Scientist: The target is a thioredoxin-like protein from Mucoromycotina.

Target sequence: MSIFSWFSTSPSSPSDADDVTKKDTCYHIEGFLSCSYFHTATEAADRLSVKYPNVKVDVSAYTKQQWPERSSELRKEFNTQHRTSPFIYEGCSAGQQNVVGGYSEFAKLIKATYKVNVPRD

Starting minibinder: SYNFGNMRITIHAEGLTLAQVERLFRKVRREFDAAGEGSARERARKRFLRIALRLLRELIREMREAEAANQ

Here is the predicted structure of the unmutated complex.
Amino acid sequence: MSIFSWFSTSPSSPSDADDVTKKDTCYHIEGFLSCSYFHTATEAADRLSVKYPNVKVDVSAYTKQQWPERSSELRKEFNTQHRTSPFIYEGCSAGQQNVVGGYSEFAKLIKATYKVNVPRD
Amino acid sequence: SYNFGNMRITIHAEGLTLAQVERLFRKVRREFDAAGEGSARERARKRFLRIALRLLRELIREMREAEAANQ
């Protein structure tokens, strides 16, 4: 039905990740639909998943009415005090997942890991 | 609800106004249909446009529900 395609830039250029990631990496981005940081995180993750085929991204969007309850569930599940959108975590298997935080933390993480420029918030 | 490729998007959100999102949906859909597909770059653009279409469609559904509930 839908296909995943590259965006306007040509990120296929090699050399920015010579011996990096051969293993699967999974990012989960949860937030509410109107949150600008949530959209920015989604865009950054989309670019990353296009450039690195072993990066998988799962995005969950909630209404503002739903978000307080979902956010509370996430805080309990991960035993954290992160209260805002987006709520980002990594890990491909339940029980082996760790909190990344919000957009600022996610941007720092992927810049350090993949040595790429990330969108400004 | 939808899963595809390396990116999975599930929208639980409710929304914006029906007319605005429906108009944007049709505009993005036309761009999606017109986009080339000969290169990996062009395919990446189509996928990006499709992500936008799903977001707009979800917003359309949310606004119709909110409008009906308030009337």

Colleague: All the structures and outcomes here are computed predictions, with nothing measured in a lab.

Scientist: What happens with A13F and E14N together? In this binder loop, A13 only grazes target L33, T63 and Q66, and E14 grazes target T63 and Q65.

Colleague: The prediction is about level, so the starting sequence remains the working design. F13 brushes target T63 and Q66, and N14 brushes the latter. The pose shifts, and binder L59 leaves target L33. Neither new side chain seems to find a firm hold.

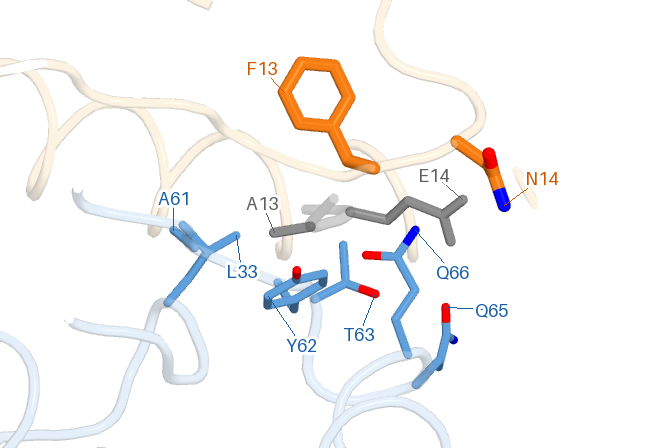
Edits A13F and E14N, with old side chains in gray, new ones in orange, and target residues including L33, T63, Q65 and Q66 in blue. Dashes in these pictures mark polar contacts in a single prediction; a bond that most other predictions lack is treated as absent in the text.

Scientist: And Y2F, in the binder's first strand? The tyrosine has no lasting contact with the target.

Colleague: This variant is a better predicted binder and becomes the working design. F2 has no lasting contact either, but the pose shifts: binder A44 meets target V50, binder I51 meets target T42, and the two chains' R47 residues draw close despite their like charges. Removing the hydroxyl may help indirectly, through how the binder sits.

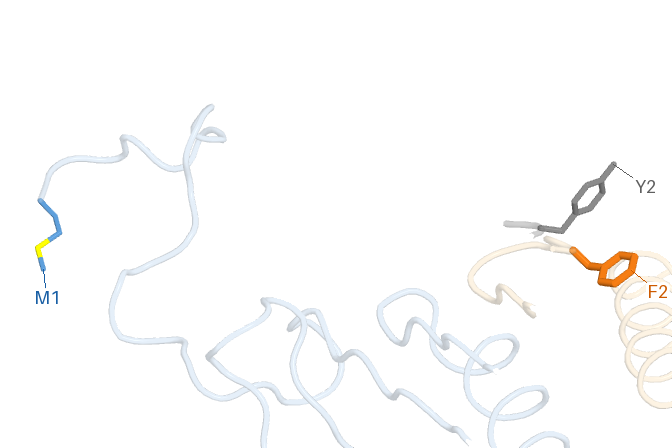
Edit Y2F, shown with target M1.

Scientist: In the binder's second helix, E58 rests against target S34. What does E58A do?

Colleague: It is expected to hurt. Alanine loses touch with the target. Although binder N6 gains a hydrogen bond to the backbone of target S49, binder R47 loses its salt bridge to target D46, and binder I51 leaves target E43. Those distant losses may contribute.

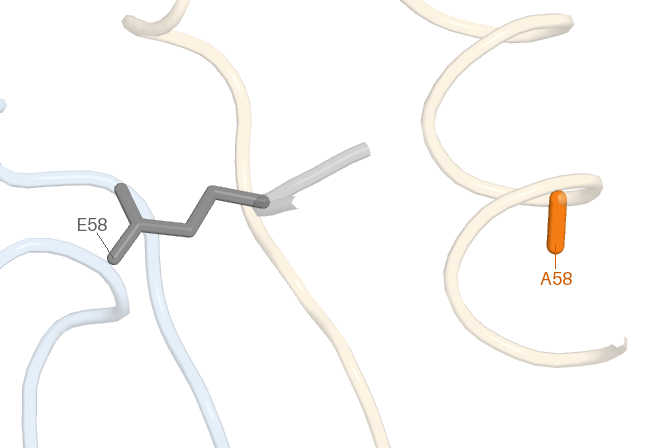
Edit E58A, with the earlier binder laid onto the new pose and no target residue near enough to draw.

Scientist: What about H12R? This loop histidine lies against target S60 and Y62, hydrogen-bonds to that tyrosine, and uses its backbone to bond with target A61 and Q66.

Colleague: It comes out behind in the prediction. Arginine keeps the backbone bonds and the packing against target Y62, but loses the hydrogen bond to that residue and the contact with target S60, which plausibly explains the cost.

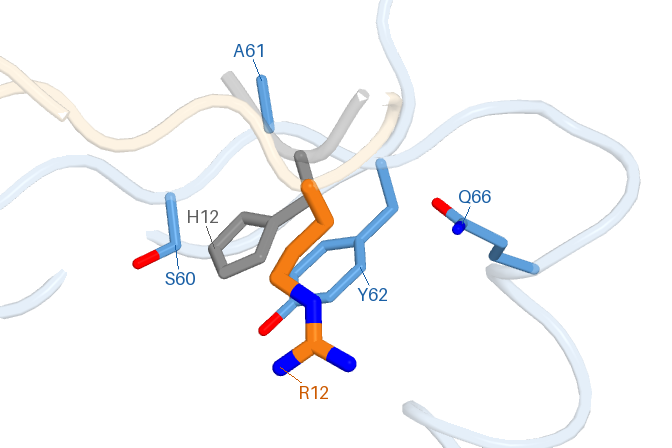
Edit H12R beside target S60, A61, Y62 and Q66.

Scientist: Suppose E58V replaces the glutamate that touches target S34?

Colleague: That makes a poorer predicted binder. Valine reaches target L33 and binder R61 meets target T63, but binder L55 leaves target L33 and F38, and binder I51 leaves target T42. A beta-branched residue may sit awkwardly in this helix and disturb its neighbors.

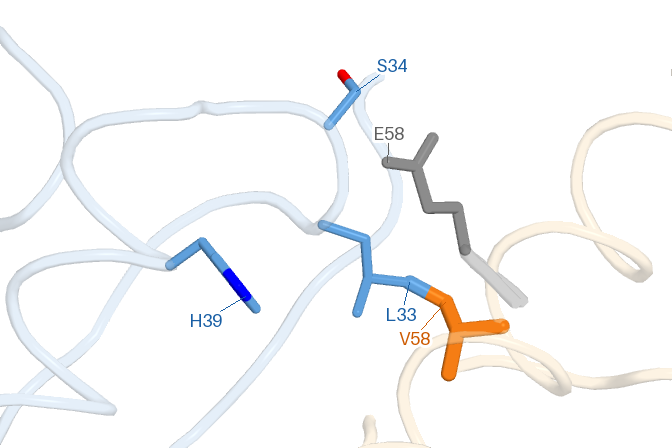
Edit E58V with target L33, S34 and H39.

Scientist: M7, in the binder's second strand, lies against target D46 and V57. How does M7F fare?

Colleague: It is predicted to destabilize the complex. The ring keeps both contacts and adds target V59, so the contacts alone don't explain it. Flexible methionine may simply fit the space better.

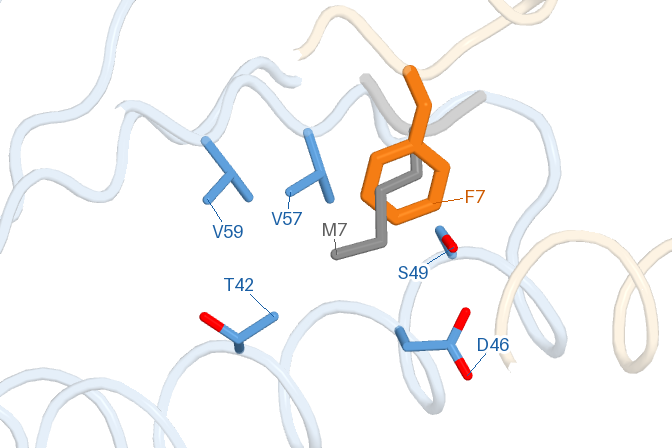
Edit M7F among target T42, D46, S49, V57 and V59.

Scientist: And A35V, at a binder loop position with no regular target contact?

Colleague: The variant falls behind in the prediction. Valine makes no regular contact either, and the interface offers no explanation.

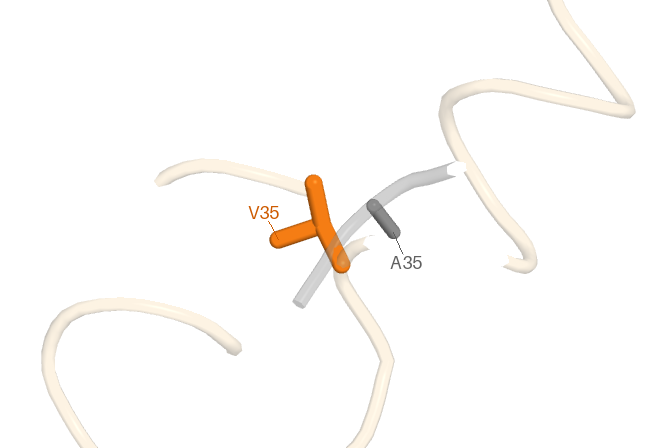
Edit A35V, with no target residue close enough to show.

Scientist: Binder A44, in the second helix, touches target V50. What comes of A44W?

Colleague: The edit is expected to hurt. Tryptophan still touches target V50, and the two R47 side chains move apart. The large ring gains no new partner, so perhaps its bulk is hard to accommodate.

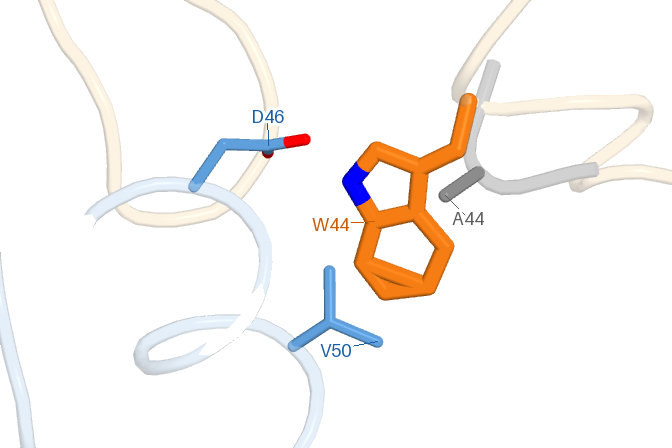
Edit A44W near target D46 and V50.

Scientist: What if L55F and E58A come together in that helix? L55 contacts target L33, F38 and H39, while E58 contacts target S34.

Colleague: The pair gives a poorer predicted binder. F55 adds target T42 and A58 touches target L33, but binder H12 leaves target S60 and binder I51 leaves target E43. Since E58A is unfavorable alone, the phenylalanine's share is unclear.

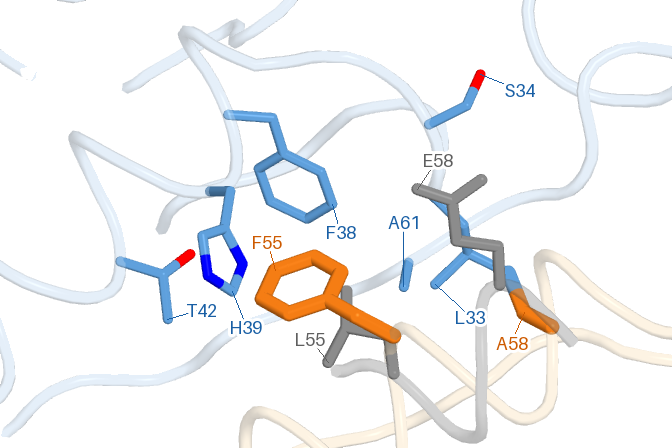
Edits L55F and E58A with target residues including L33, S34, F38, H39 and T42.

Scientist: How about H12R with E58K? The histidine still engages target S60, A61, Y62 and Q66, and the glutamate target S34.

Colleague: This variant comes out ahead in the prediction, and both edits join Y2F in the working design. R12 hydrogen-bonds to target S60, while K58 has no stable target contact. In a shifted pose, binder M7 gains target T42 and V59, and binder I11 gains target L33. Binder A44, R47 and I51 lose their links to target V50, D46 and T42, respectively.

Because H12R alone is unfavorable, the lysine appears to matter, at least alongside arginine. Position 58 may prefer a long, charged side chain to alanine or valine, with lysine encouraging closer strand packing.

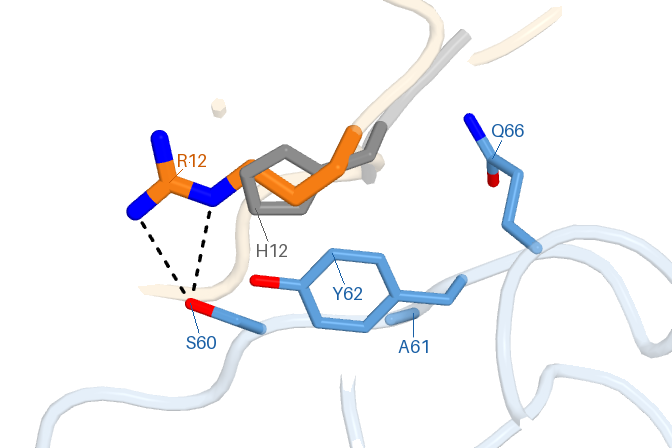
Edit H12R from this pair, with target S60, A61, Y62 and Q66.

Scientist: What do R12K and F48I do together? R12 hydrogen-bonds to target S60, and F48, in the binder's second helix, nestles against target L33, F38, H39 and T42.

Colleague: They are predicted to destabilize the complex greatly. Lysine loses that hydrogen bond, and isoleucine retains only target T42. Some contacts form elsewhere, but binder I11, L24 and R45 lose theirs with target L33, T63 and S34. Losing the ring is a likely cause, though this variant cannot separate the edits.

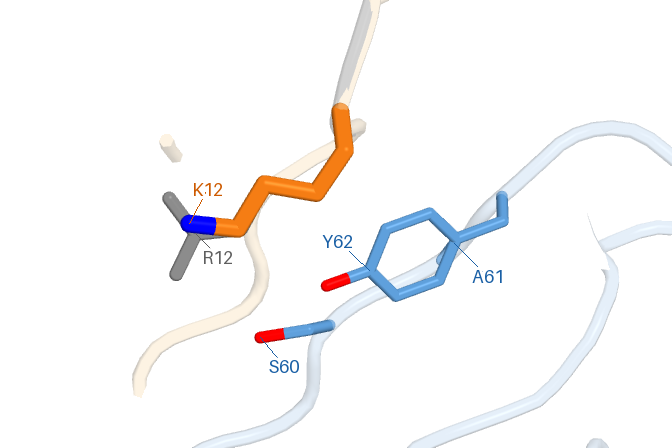
Edit R12K beside target S60, A61 and Y62.

Scientist: Then what about F48T alone, at that same patch of target L33, F38, H39 and T42?

Colleague: It is a far poorer predicted binder. Threonine makes no sustained target contact, and binder M7, L24 and R45 lose contacts too. It is probably too small and polar to cover this largely hydrophobic patch.

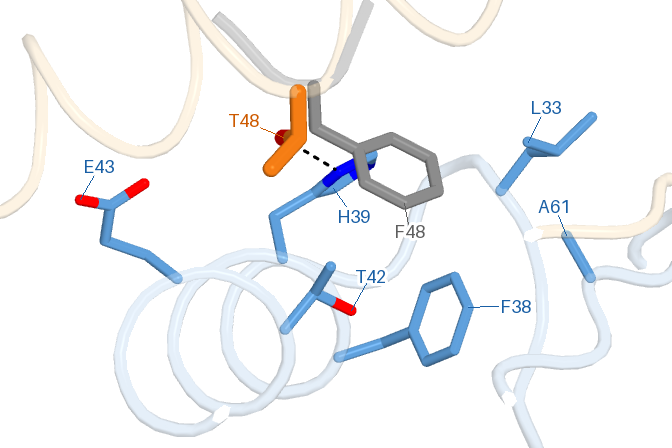
Edit F48T with target residues including L33, F38, H39 and T42.

Scientist: F4, in the binder's first strand, only skims target D46. What does F4H give?

Colleague: It is expected to help, and it enters the working design. Histidine hydrogen-bonds to target D46, likely giving the carboxylate a partner that a nonpolar ring cannot supply.

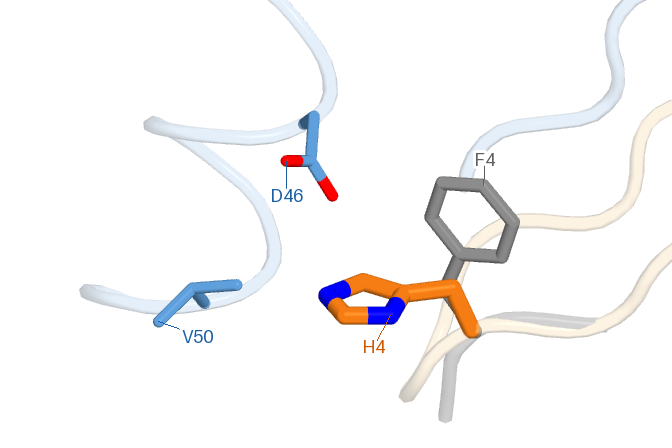
Edit F4H near target D46 and V50.

Scientist: And I9F with R12N? Strand residue I9 sits against target V59, while R12 contacts target S60, A61, Y62 and Q66.

Colleague: Predicted binding is about unchanged, so neither edit is kept. F9 still touches target V59. N12 trades the hydrogen bond to target S60 for another to the backbone of target A61. The existing backbone bonds survive, which may explain the tolerance.

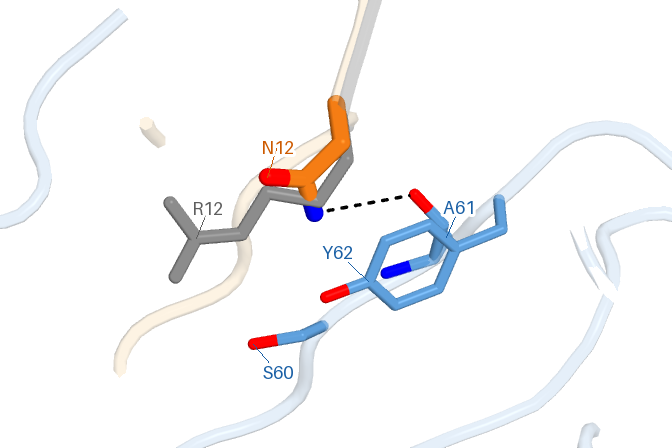
Edit R12N with target S60, A61 and Y62.

Scientist: What if H4F and R12H restore the original residues? H4 currently hydrogen-bonds to target D46, and R12 to target S60.

Colleague: The prediction puts that variant behind. H12 also bonds to target S60, whereas F4 merely rests against target D46. That points toward the lost bond at position 4, although both edits could contribute.

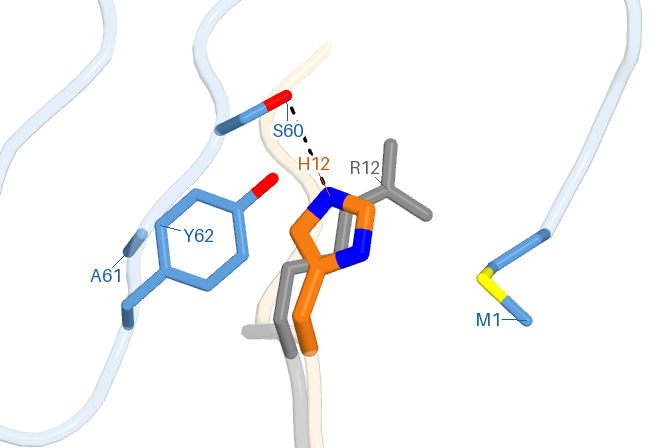
Edit R12H with target M1, S60, A61 and Y62.

Scientist: How does F48D fare, replacing the ring against target L33, F38, H39 and T42?

Colleague: It is expected to hurt badly. The binder cannot be placed reliably, so there are no new contacts to describe. Burying a short, charged side chain in that patch would probably be costly.

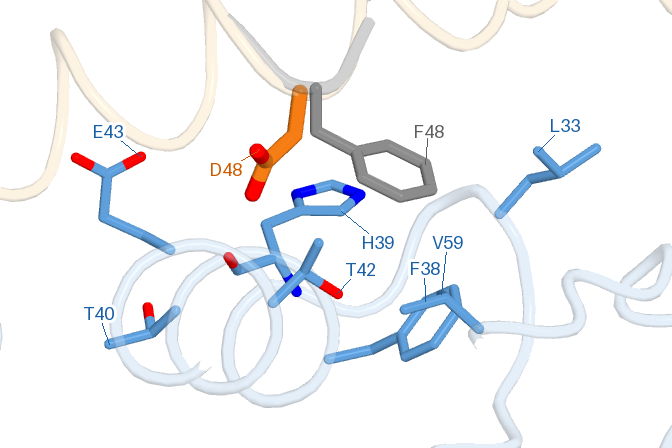
Edit F48D laid onto the earlier design's pose, with target residues including L33, F38, H39 and T42.

Scientist: What about H4R, where histidine hydrogen-bonds to target D46?

Colleague: The two come out roughly even in the prediction, and the working design keeps histidine. Arginine forms a salt bridge with target D46, while binder N6 loses its bond to the backbone of target V55. Either side chain seems a suitable partner for the aspartate.

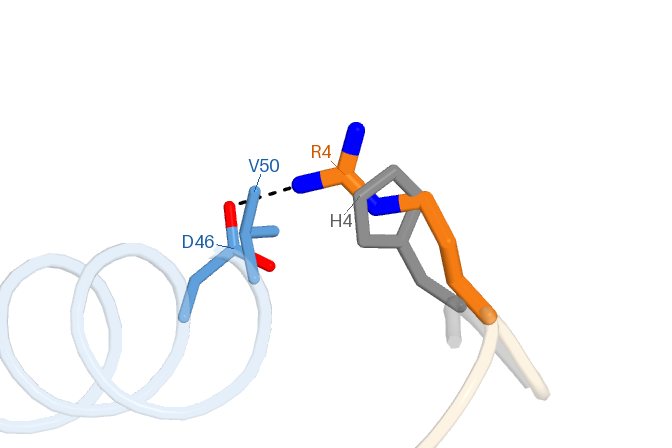
Edit H4R beside target D46 and V50.

Scientist: And F48Y, adding a hydroxyl to the ring that contacts target L33, F38, H39 and T42?

Colleague: It comes out far behind in the prediction. Tyrosine keeps those partners and binder R12 gains packing against target A61, but binder N6 loses its bond to target V55 and binder L24 leaves target T63. These changes hardly explain so large a drop. The hydroxyl may be crowded, or buried without a partner.

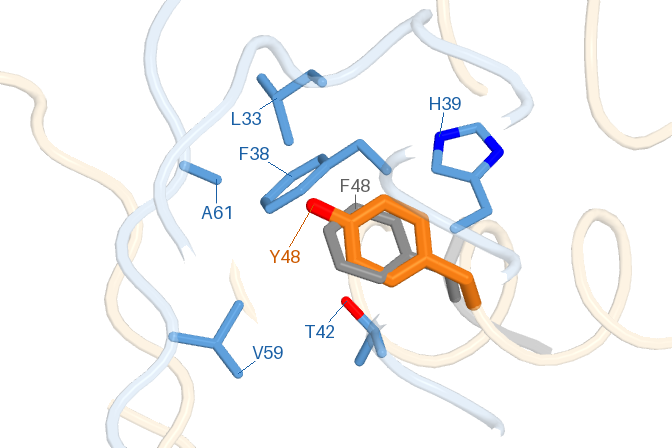
Edit F48Y among target L33, F38, H39, T42, V59 and A61.

Scientist: What happens when H4Y replaces the histidine bonded to target D46?

Colleague: The result is a poorer predicted binder. Tyrosine leans against target D46 without hydrogen-bonding to it, suggesting that its hydroxyl is poorly placed for that role.

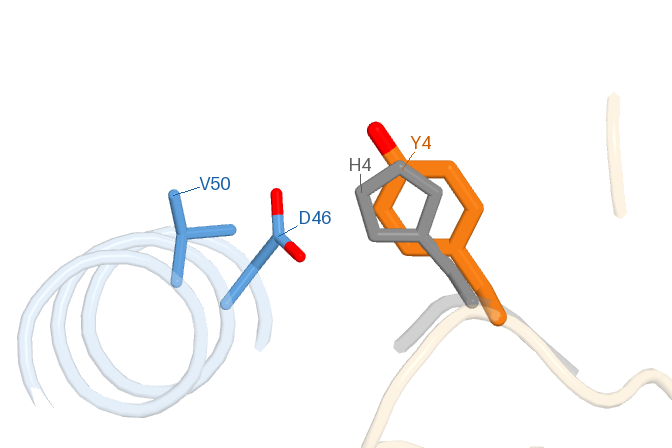
Edit H4Y near target D46 and V50.

Scientist: Which design is best overall?

Colleague: The one carrying Y2F, F4H, H12R and E58K. It is a far better predicted binder than the start, with a confidently modelled interface.

Its sequence is: SFNHGNMRITIRAEGLTLAQVERLFRKVRREFDAAGEGSARERARKRFLRIALRLLRKLIREMREAEAANQ

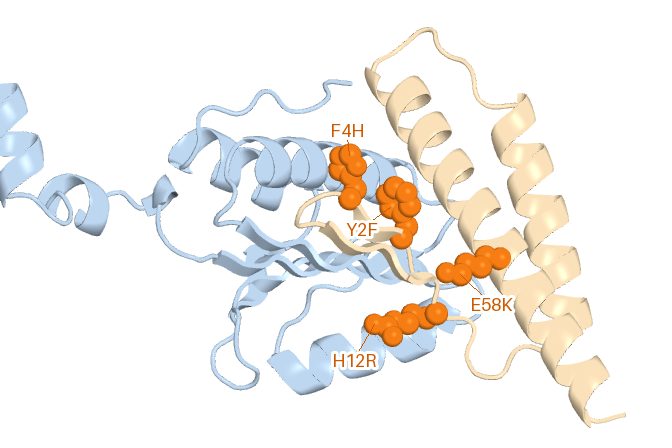
The whole final complex, with the target in pale blue, the binder in pale orange, and side chains that differ from the start as orange spheres.

Scientist: So what does this target want from a binder?

Colleague: The predictions favor a strand paired with the target's own, with the backbones of binder N6, R8, T10 and R12 bonding to target V57, V59 and A61. Hydrophobic binder residues M7, I9 and I11 pack alongside, and methionine is preferred to phenylalanine at position 7.

They strongly favor phenylalanine at binder position 48, against target L33, F38, H39 and T42. Binder position 4 does best with a side chain that bonds to target D46, either histidine or arginine. Binder R12 is favored together with K58, and F2 appears to help indirectly.

The predictions argue against smaller, charged or hydroxyl-bearing replacements for binder F48, against alanine or valine at 58, and against tryptophan at 44 or valine at 35. Touching more of the target does not by itself make a better predicted binder.